The chemical problem at this site was to cover nonpolar groups on a helix and a neighbouring strand while accommodating the charged side chains around them. The target was a HIT domain-containing protein from Candidatus Paceibacterota, and the binder a 64-residue helical minibinder. All structures and binding changes described here were computed, and none was measured experimentally.

Target sequence: MSEDLVFQTKNFTVGRHPQPFVSRADGGHLRIFPKNNEVSCINDLSVEESIELIRLQRVVREALMTAMNKRGVAVVWVNLEDLGNWAFKRGERPVLHIHVFGRARDAVKQPFPEAVNLPDRSTGFYDGFEALNQGDMKAIAEEMAMVFARPEYQDDQWGL

Starting binder: GSESKKFEELSPEQQEVIEKLRDRYIELAEEGKLSFDAVVALAFLMEEMEISEDFIEAAKKILS

Computed backbone of the complex, before any changes:
């Protein structure tokens, strides 16, 4: 099992980014990938997969905020971003993945509420950024398990 | 932070709590009253992660 894997659903995985665009102290960085790597963008998802992804985004957003706040990082917002356009830099087909950026109130390198700053890696902007640690990942996974168990996330209510 | 252990390192009593939660989650999911992803999440915690004392206490409250 990947050391970066945090959670999985029927059609998706959630993992930490090992080389994050938002450092742990600034809120942390997760990614959601479809298990089917032939999916390039959200338009390639089935209706069921689209509904599953929206529900998963809600759950991971809340779990990241709750878990990191309990662990001393004051995450007050979460950005959800498809940056598949970056595959064009290498002439590659995009594989859908949703970046999940925790936004800490007192973030130093990614100041809130400014837009997440995403310069090229060659600038050195990301030097010294730290991935979510193993304790963070465990706390997030547990929180996701608790959130998914809430009545508002029943499969019947979501058509799943 | 709450102390965490792998499932197999939990006490027999704690393991029983988590196994009962899994069984309850499977039953509810089969009835459409719980997301199957909650079942997958719990299985993932049991098989691949660690389980905190806080999570065990939450499980006890759910089962009570």
């Amino acid at each position: 099992m990947s050391e970066d894997l945090v959670f999985q659903t029927k059609n998706f995985t959630v993992g930490r980014h090992p080389q994050p665009f938002v450092s742990r102290a600034d809120g942390g960085h997760l990614r959601i990938f479809p298990k089917n790597n032939e999916v390039s963008c959200i338009n390639d998802l089935s209706v069921e997969e689209s509904i599953e992804l929206i529900r998963l985004q809600r759950v991971v957003r809340e779990a990241l905020m709750t878990a990191m706040n309990k662990r001393g990082v004051a995450v007050v917002w979460v950005n959800l971003e498809d940056l598949g356009n970056w595959a064009f830099k290498r002439g590659e087909r995009p594989v859908l993945h949703i970046h999940v950026f925790g936004r800490a109130r007192d973030a130093v390198k990614q100041p809130f509420p400014e837009a997440v700053n995403l310069p090229d890696r060659s600038t050195g902007f990301y030097d010294g950024f730290e991935a979510l640690n193993q304790g963070d990942m465990k706390a997030i996974a547990e929180e996701m398990a608790m959130v998914f168990a809430r009545p508002e996330y029943q499969d019947d209510q979501w058509g799943l | 932070g709450s102390e965490s252990k792998k499932f197999e390192e939990l006490s027999p009593e704690q393991q029983e709590v988590i196994e009962k939660l899994r069984d309850r989650y499977i039953e509810l999911a089969e009835e459409g009253k719980l997301s199957f992803d909650a079942v997958v999440a719990l299985a993932f915690l049991m098989e691949e992660m660690e389980i905190s004392e806080d999570f065990i206490e939450a499980a006890k409250k759910i089962l009570s």

In the starting model, binder helix 2 lay against target Phe7, Ala145, Phe148 and Ala149, while helix 3 met target Met146. The binder's loops reached target Lys138 and Glu142 at one end and Arg55 and Asp155 at the other.

The first variant, p.Phe36Val/p.Ala41Gln/p.Ala58Leu, decreased predicted affinity. In binder helix 2, Phe36 had hydrogen-bonded through its backbone to target Asp155, and Ala41 had rested against target Phe7 and Ala145; Ala58 in helix 3 had touched target Met146. The variant could not be placed reliably. Glutamine may have fitted poorly among nonpolar neighbours, but the edits were not separated.

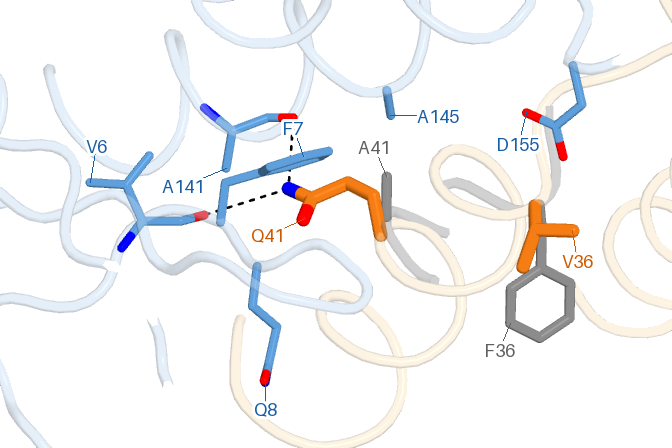
Binder edits p.Phe36Val/p.Ala41Gln near target Phe7, Ala145 and Asp155, with old side chains gray, new ones orange and target residues blue. The close-ups each come from a single predicted structure, whose polar contacts are dashed; the text follows the consensus of the predictions, so the two can differ.

With p.Ile18Leu/p.Tyr25Trp/p.Phe36Ala, predicted affinity increased greatly, and this became the current lead. In helix 1, position 18 made no steady target contact either way, and Trp25 lay against target Ala149 as tyrosine had. Binder Ala36 kept the backbone bond to target Asp155. Binder Met49 gained target Ala141, but hydrogen bonds to target Lys10, Gln154 and (from binder Ser35) Asp155 disappeared. A broader ring at 25 or removal of an unused one at 36 may have helped, though the contacts did not explain so large a gain.

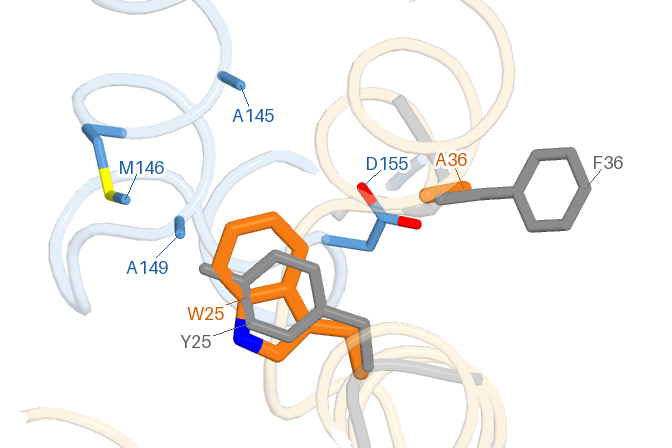
Binder edits p.Tyr25Trp/p.Phe36Ala near target Met146, Ala149 and Asp155.

The p.Ala41Val variant was expected to be a weaker binder than the current lead. Valine retained target Phe7 and Ala145 and additionally reached Met144 and Phe148. More contact did not mean a better fit: the branched side chain probably crowded a space suited to a methyl group.

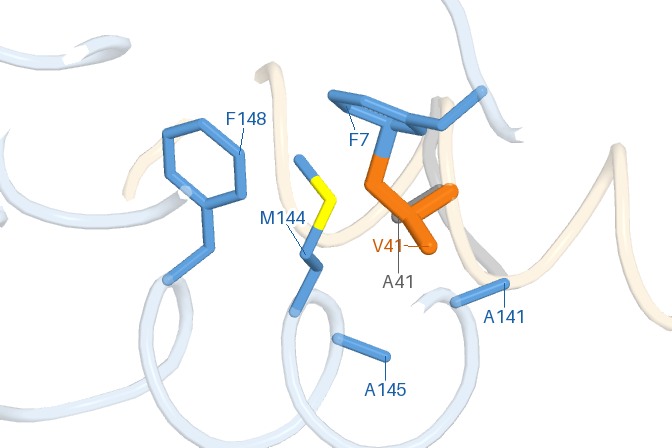
Binder edit p.Ala41Val among target Phe7, Met144, Ala145 and Phe148.

In helix 3, p.Phe55Ile sharply decreased predicted affinity. The phenyl ring had spread across target Glu142, Ala145 and Met146, and with isoleucine no dependable binding arrangement emerged. A shorter, branched side chain presumably could not cover that stretch of helix.

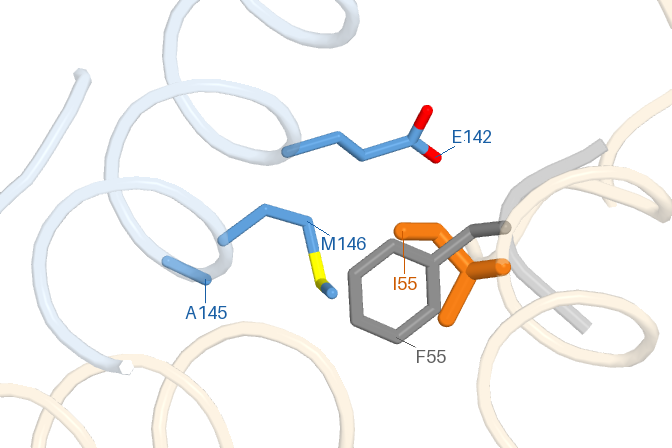
Binder edit p.Phe55Ile beside target Glu142, Ala145 and Met146.

At the same position, p.Phe55Ala was expected to give a much weaker binder. Removing the ring again left the binding geometry unresolved, suggesting that this part of the target needed a broad nonpolar partner.

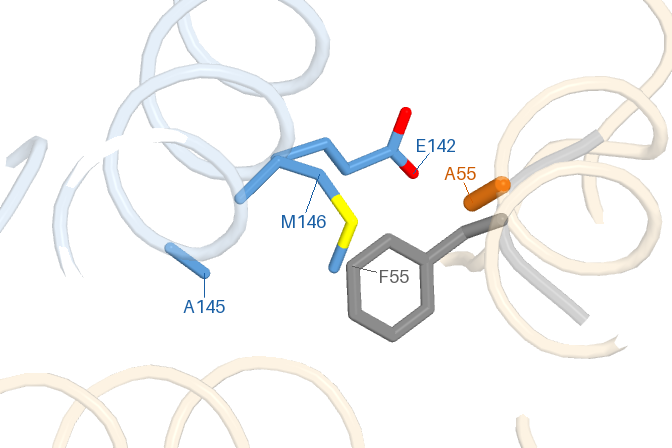
Binder edit p.Phe55Ala beside target Glu142, Ala145 and Met146.

Predicted affinity fell steeply with p.Glu31Phe/p.Ala41Ile/p.Ser52Lys. Binder Glu31 in helix 1 had only grazed target Asp156, whereas loop residue Ser52 had hydrogen-bonded to target Glu142 through both backbone and hydroxyl. The new complex was too uncertain to inspect; crowding at 41 and loss of the hydroxyl were both plausible causes.

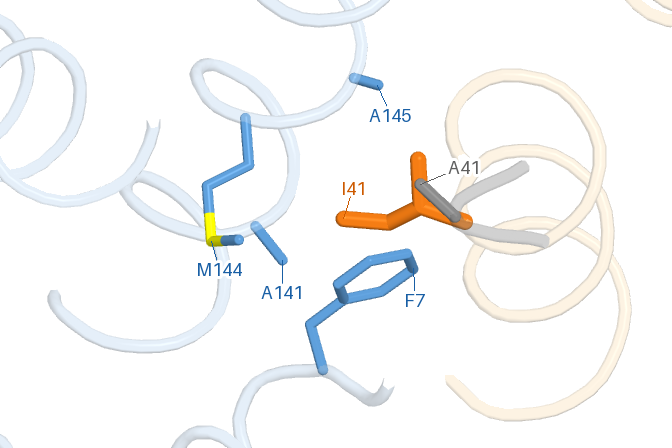
Binder edit p.Ala41Ile near target Phe7, Met144 and Ala145.

The loop edits p.Leu34Asn/p.Met49Thr/p.Glu50Asp produced a large decrease in predicted affinity. Binder Asn34 kept leucine's contact with target Ala149 and added a main-chain hydrogen bond to target Asp155. Thr49 lost methionine's contacts with target Lys138 and Ala141, and Asp50 still touched that lysine but no longer formed a salt bridge. The shorter acid or the polar group at 34 could have been responsible, although neither was tried alone.

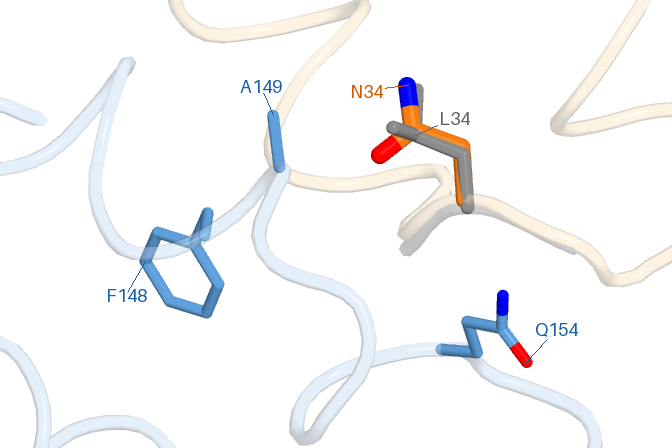
Binder edit p.Leu34Asn near target Phe148, Ala149 and Gln154.

On its own, p.Ser52Lys greatly decreased predicted affinity. Lysine might seem a natural partner for target Glu142, yet the binder no longer had a well-defined placement. The carboxylate probably favored the compact geometry of a serine hydroxyl and backbone amide over a charge on a long, flexible chain.

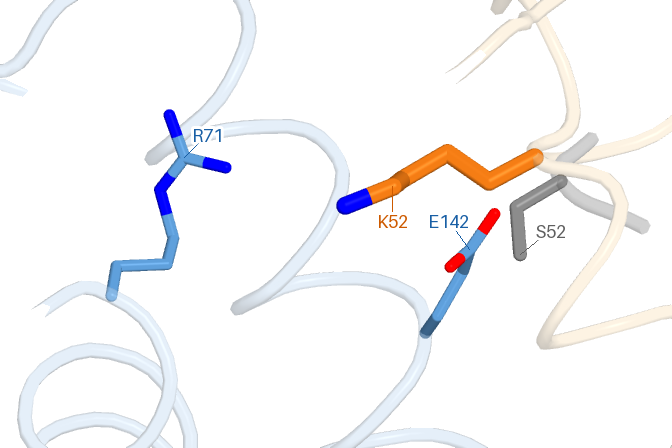
Binder edit p.Ser52Lys near target Arg71 and Glu142.

A much weaker binder was predicted for p.Ala38Met. This helix 2 alanine had nestled against target Phe148 and Ala149, and methionine yielded no trustworthy complex. The helices likely approached too closely here to admit a long side chain, even a nonpolar one.

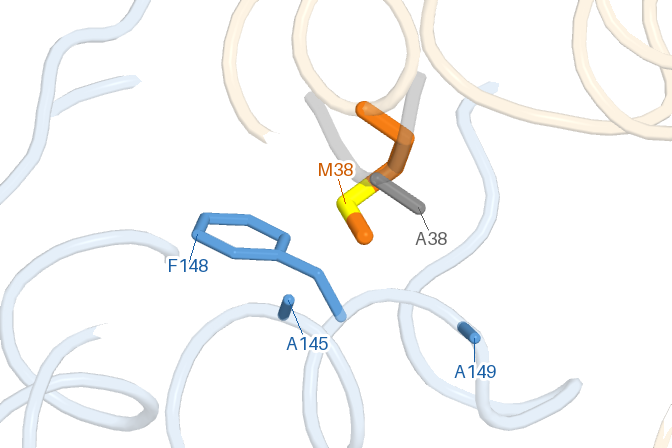
Binder edit p.Ala38Met beside target Ala145, Phe148 and Ala149.

Combining p.Ala38Leu/p.Ile51Asn/p.Phe55Val lowered predicted affinity sharply. Binder loop residue Ile51 had only brushed target Glu142, and the new contacts could not be established. Added bulk at 38 and loss of the ring at 55 both echoed earlier single edits, so either might have sufficed.

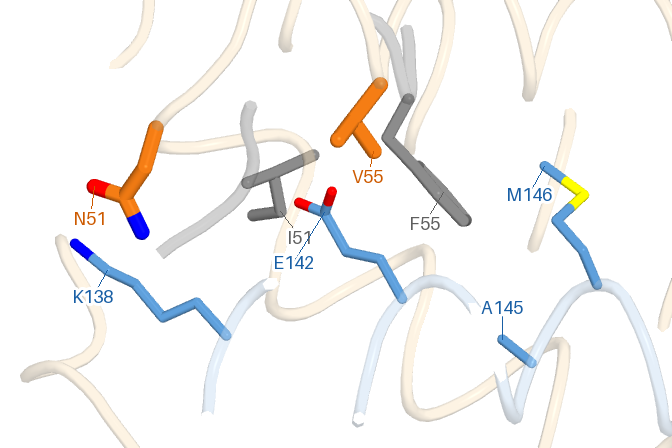
Binder edits p.Ile51Asn/p.Phe55Val, laid onto the earlier design's pose, near target Lys138, Glu142 and Met146.

The helix 2 edit p.Leu45Ile decreased predicted affinity. Both isomers touched target Ala141 and Glu142, but binder Phe44 lost target Phe7 and binder Phe55 lost target Ala145, while Trp25 gained target Ala145 and Met146. Branching nearer the backbone may have shifted how the whole face was seated.

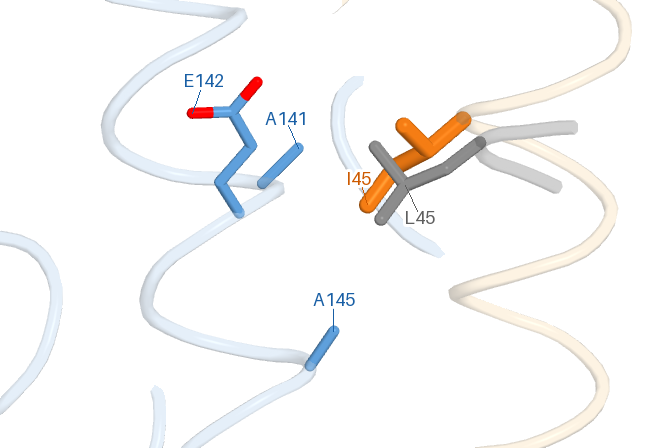
Binder edit p.Leu45Ile beside target Ala141, Glu142 and Ala145.

For p.Lys33Leu/p.Ala41Arg/p.Ile62Met, the prediction was far weaker binding. Binder loop residue Lys33 had formed a salt bridge with target Asp156, and Ile62 in helix 3 had met target Met146. No reliable arrangement remained. Arginine seemed ill suited to the small nonpolar space at 41, though the other edits could also have contributed.

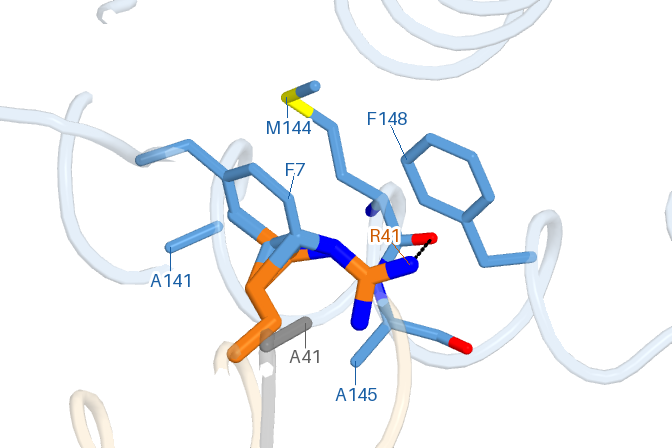
Binder edit p.Ala41Arg among target Phe7, Met144, Ala145 and Phe148.

With p.Phe44Leu in helix 2, predicted affinity decreased greatly. The ring had spanned target Leu5, Val6 and Phe7; leucine lost Val6, and binder Phe55 lost target Ala145. Contacts gained elsewhere with target Gln8 and Lys10 did not compensate, suggesting that the ring's size or flatness mattered.

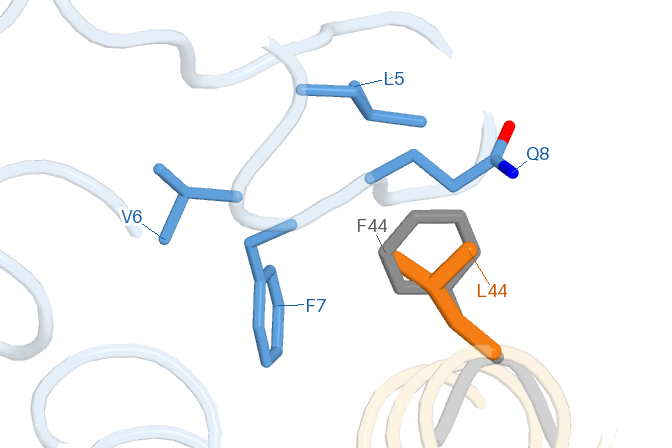
Binder edit p.Phe44Leu beside target Leu5, Val6, Phe7 and Gln8.

The variant p.Glu31Lys/p.Val40Ala/p.Met49Gly was expected to be a stronger binder and became the current lead. Binder Lys31 only skimmed target Asp156, as glutamate had, but was now opposite to it in charge. Ala40 gave up a marginal contact with target Gln8, and Gly49 lost target Lys138 and Ala141. Binder Trp25 and Ala58 gained target Met146, while Phe44 lost target Leu5 and Phe7, and Leu45 lost target Ala141. Better charge matching or a resettling toward the target helix might have helped, but no edit could be credited individually.

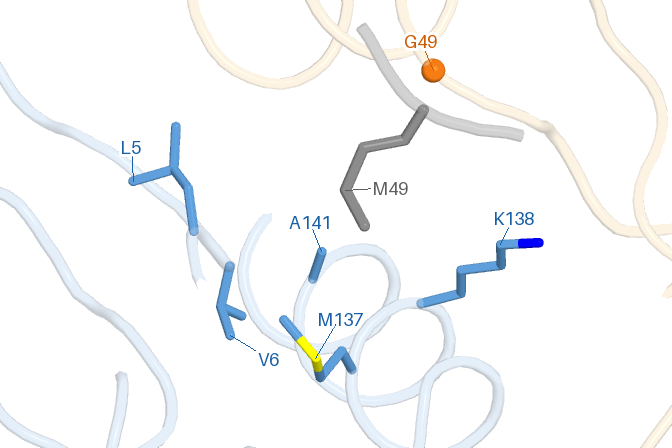
Binder edit p.Met49Gly near target Met137, Lys138 and Ala141.

In helix 2, p.Asp37Glu increased predicted affinity and was carried forward. Glutamate kept the contacts with target Thr9 and Phe148 and hydrogen-bonded to the backbone of target Lys10, although it lost the salt bridge to target Arg55 and lay near the like charge of target Glu52. Binder Ser35 switched its hydrogen bond from target Arg55 to the backbone of target Phe148. The extra methylene apparently allowed backbone bonds that outweighed the electrostatic cost.

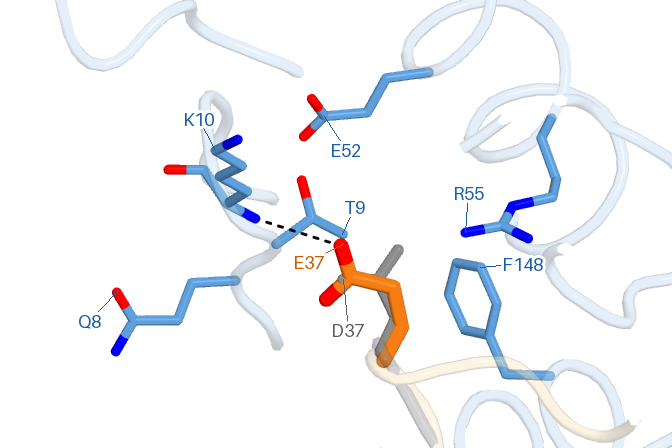
Binder edit p.Asp37Glu among target Thr9, Lys10, Glu52, Arg55 and Phe148.

Predicted affinity was essentially unchanged by p.Ala36Val, so the current lead kept alanine. Both residues bonded to target Asp155 through the backbone, which probably explained the tolerance.

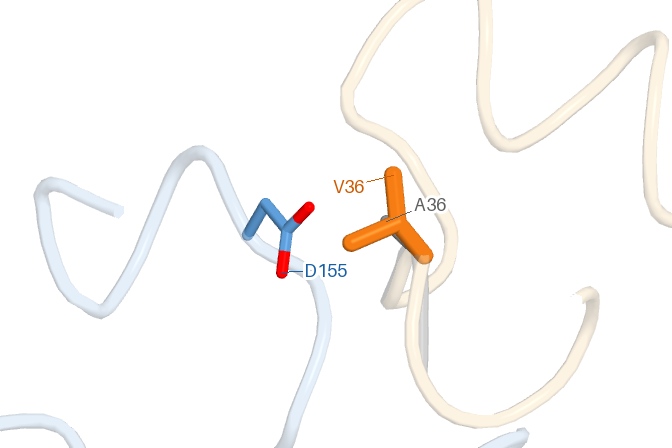
Binder edit p.Ala36Val beside target Asp155.

A large decrease in predicted affinity followed p.Trp25His/p.Lys33Ser/p.Ala38Pro. These edits shrank the ring covering target Met146 and Ala149, removed the charge paired with target Asp156, and put proline into helix 2 opposite target Phe148. Any of them could have hurt, and the complex was too poorly defined to say which.

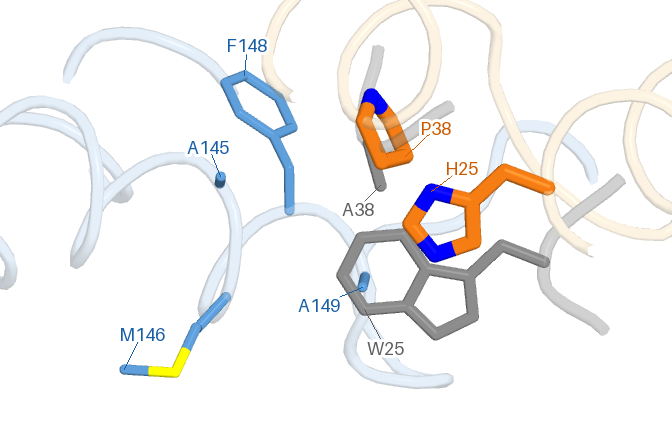
Binder edits p.Trp25His/p.Ala38Pro near target Met146, Phe148 and Ala149.

The loop variant p.Lys33His/p.Leu34Pro/p.Ser52Pro was expected to bind far more weakly. The replaced residues had engaged target Asp156, Ala149 and Glu142 respectively, and the variant's position on the target was uncertain. Proline at 52 lacked both the amide hydrogen and the hydroxyl that serine had used, a likely but not isolated cause.

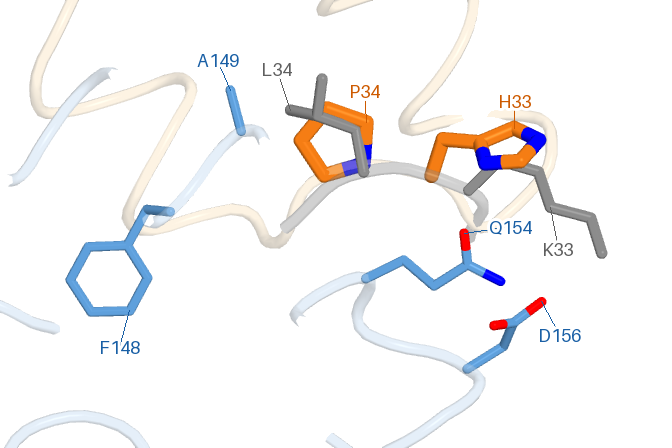
Binder edits p.Lys33His/p.Leu34Pro, laid onto the earlier design's pose, near target Ala149, Gln154 and Asp156.

The best design overall carried p.Ile18Leu/p.Tyr25Trp/p.Glu31Lys/p.Phe36Ala/p.Asp37Glu/p.Val40Ala/p.Met49Gly. It had a confidently modelled interface and was expected to be a much stronger binder than the start.

Final binder: GSESKKFEELSPEQQEVLEKLRDRWIELAEKGKLSAEAVAALAFLMEEGEISEDFIEAAKKILS

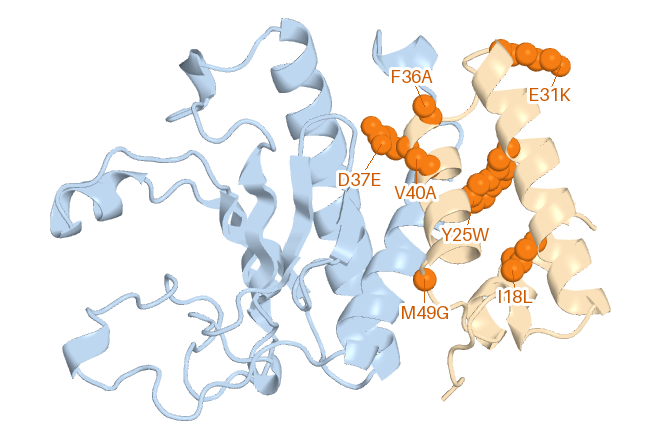
The whole final complex, with the target pale blue, the binder pale orange and side chains that differ from the start as orange spheres.

The predictions favored a close-fitting nonpolar face: alanine at binder positions 38 and 41 against target Phe7, Ala145, Phe148 and Ala149, phenylalanine at 55 over target Glu142 and Met146, and leucine rather than isoleucine at 45. Phenylalanine was also preferred at 44, although its partner in the final model was target Met1. Tryptophan at 25, lysine at 31 and small residues at 36, 40 and 49 were supported only as parts of combinations.

Around that face, the predictions favored polar groups of suitable reach: serine at binder position 52 for target Glu142, and glutamate at 37 for the backbone of target Lys10. The best design also kept salt bridges from binder Lys33 and Glu50 to target Asp156 and Lys138, though neither was tested alone. The changes to avoid were added bulk at 38 or 41, loss of the rings at 44 or 55, and trading the serine at 52 for a merely complementary charge.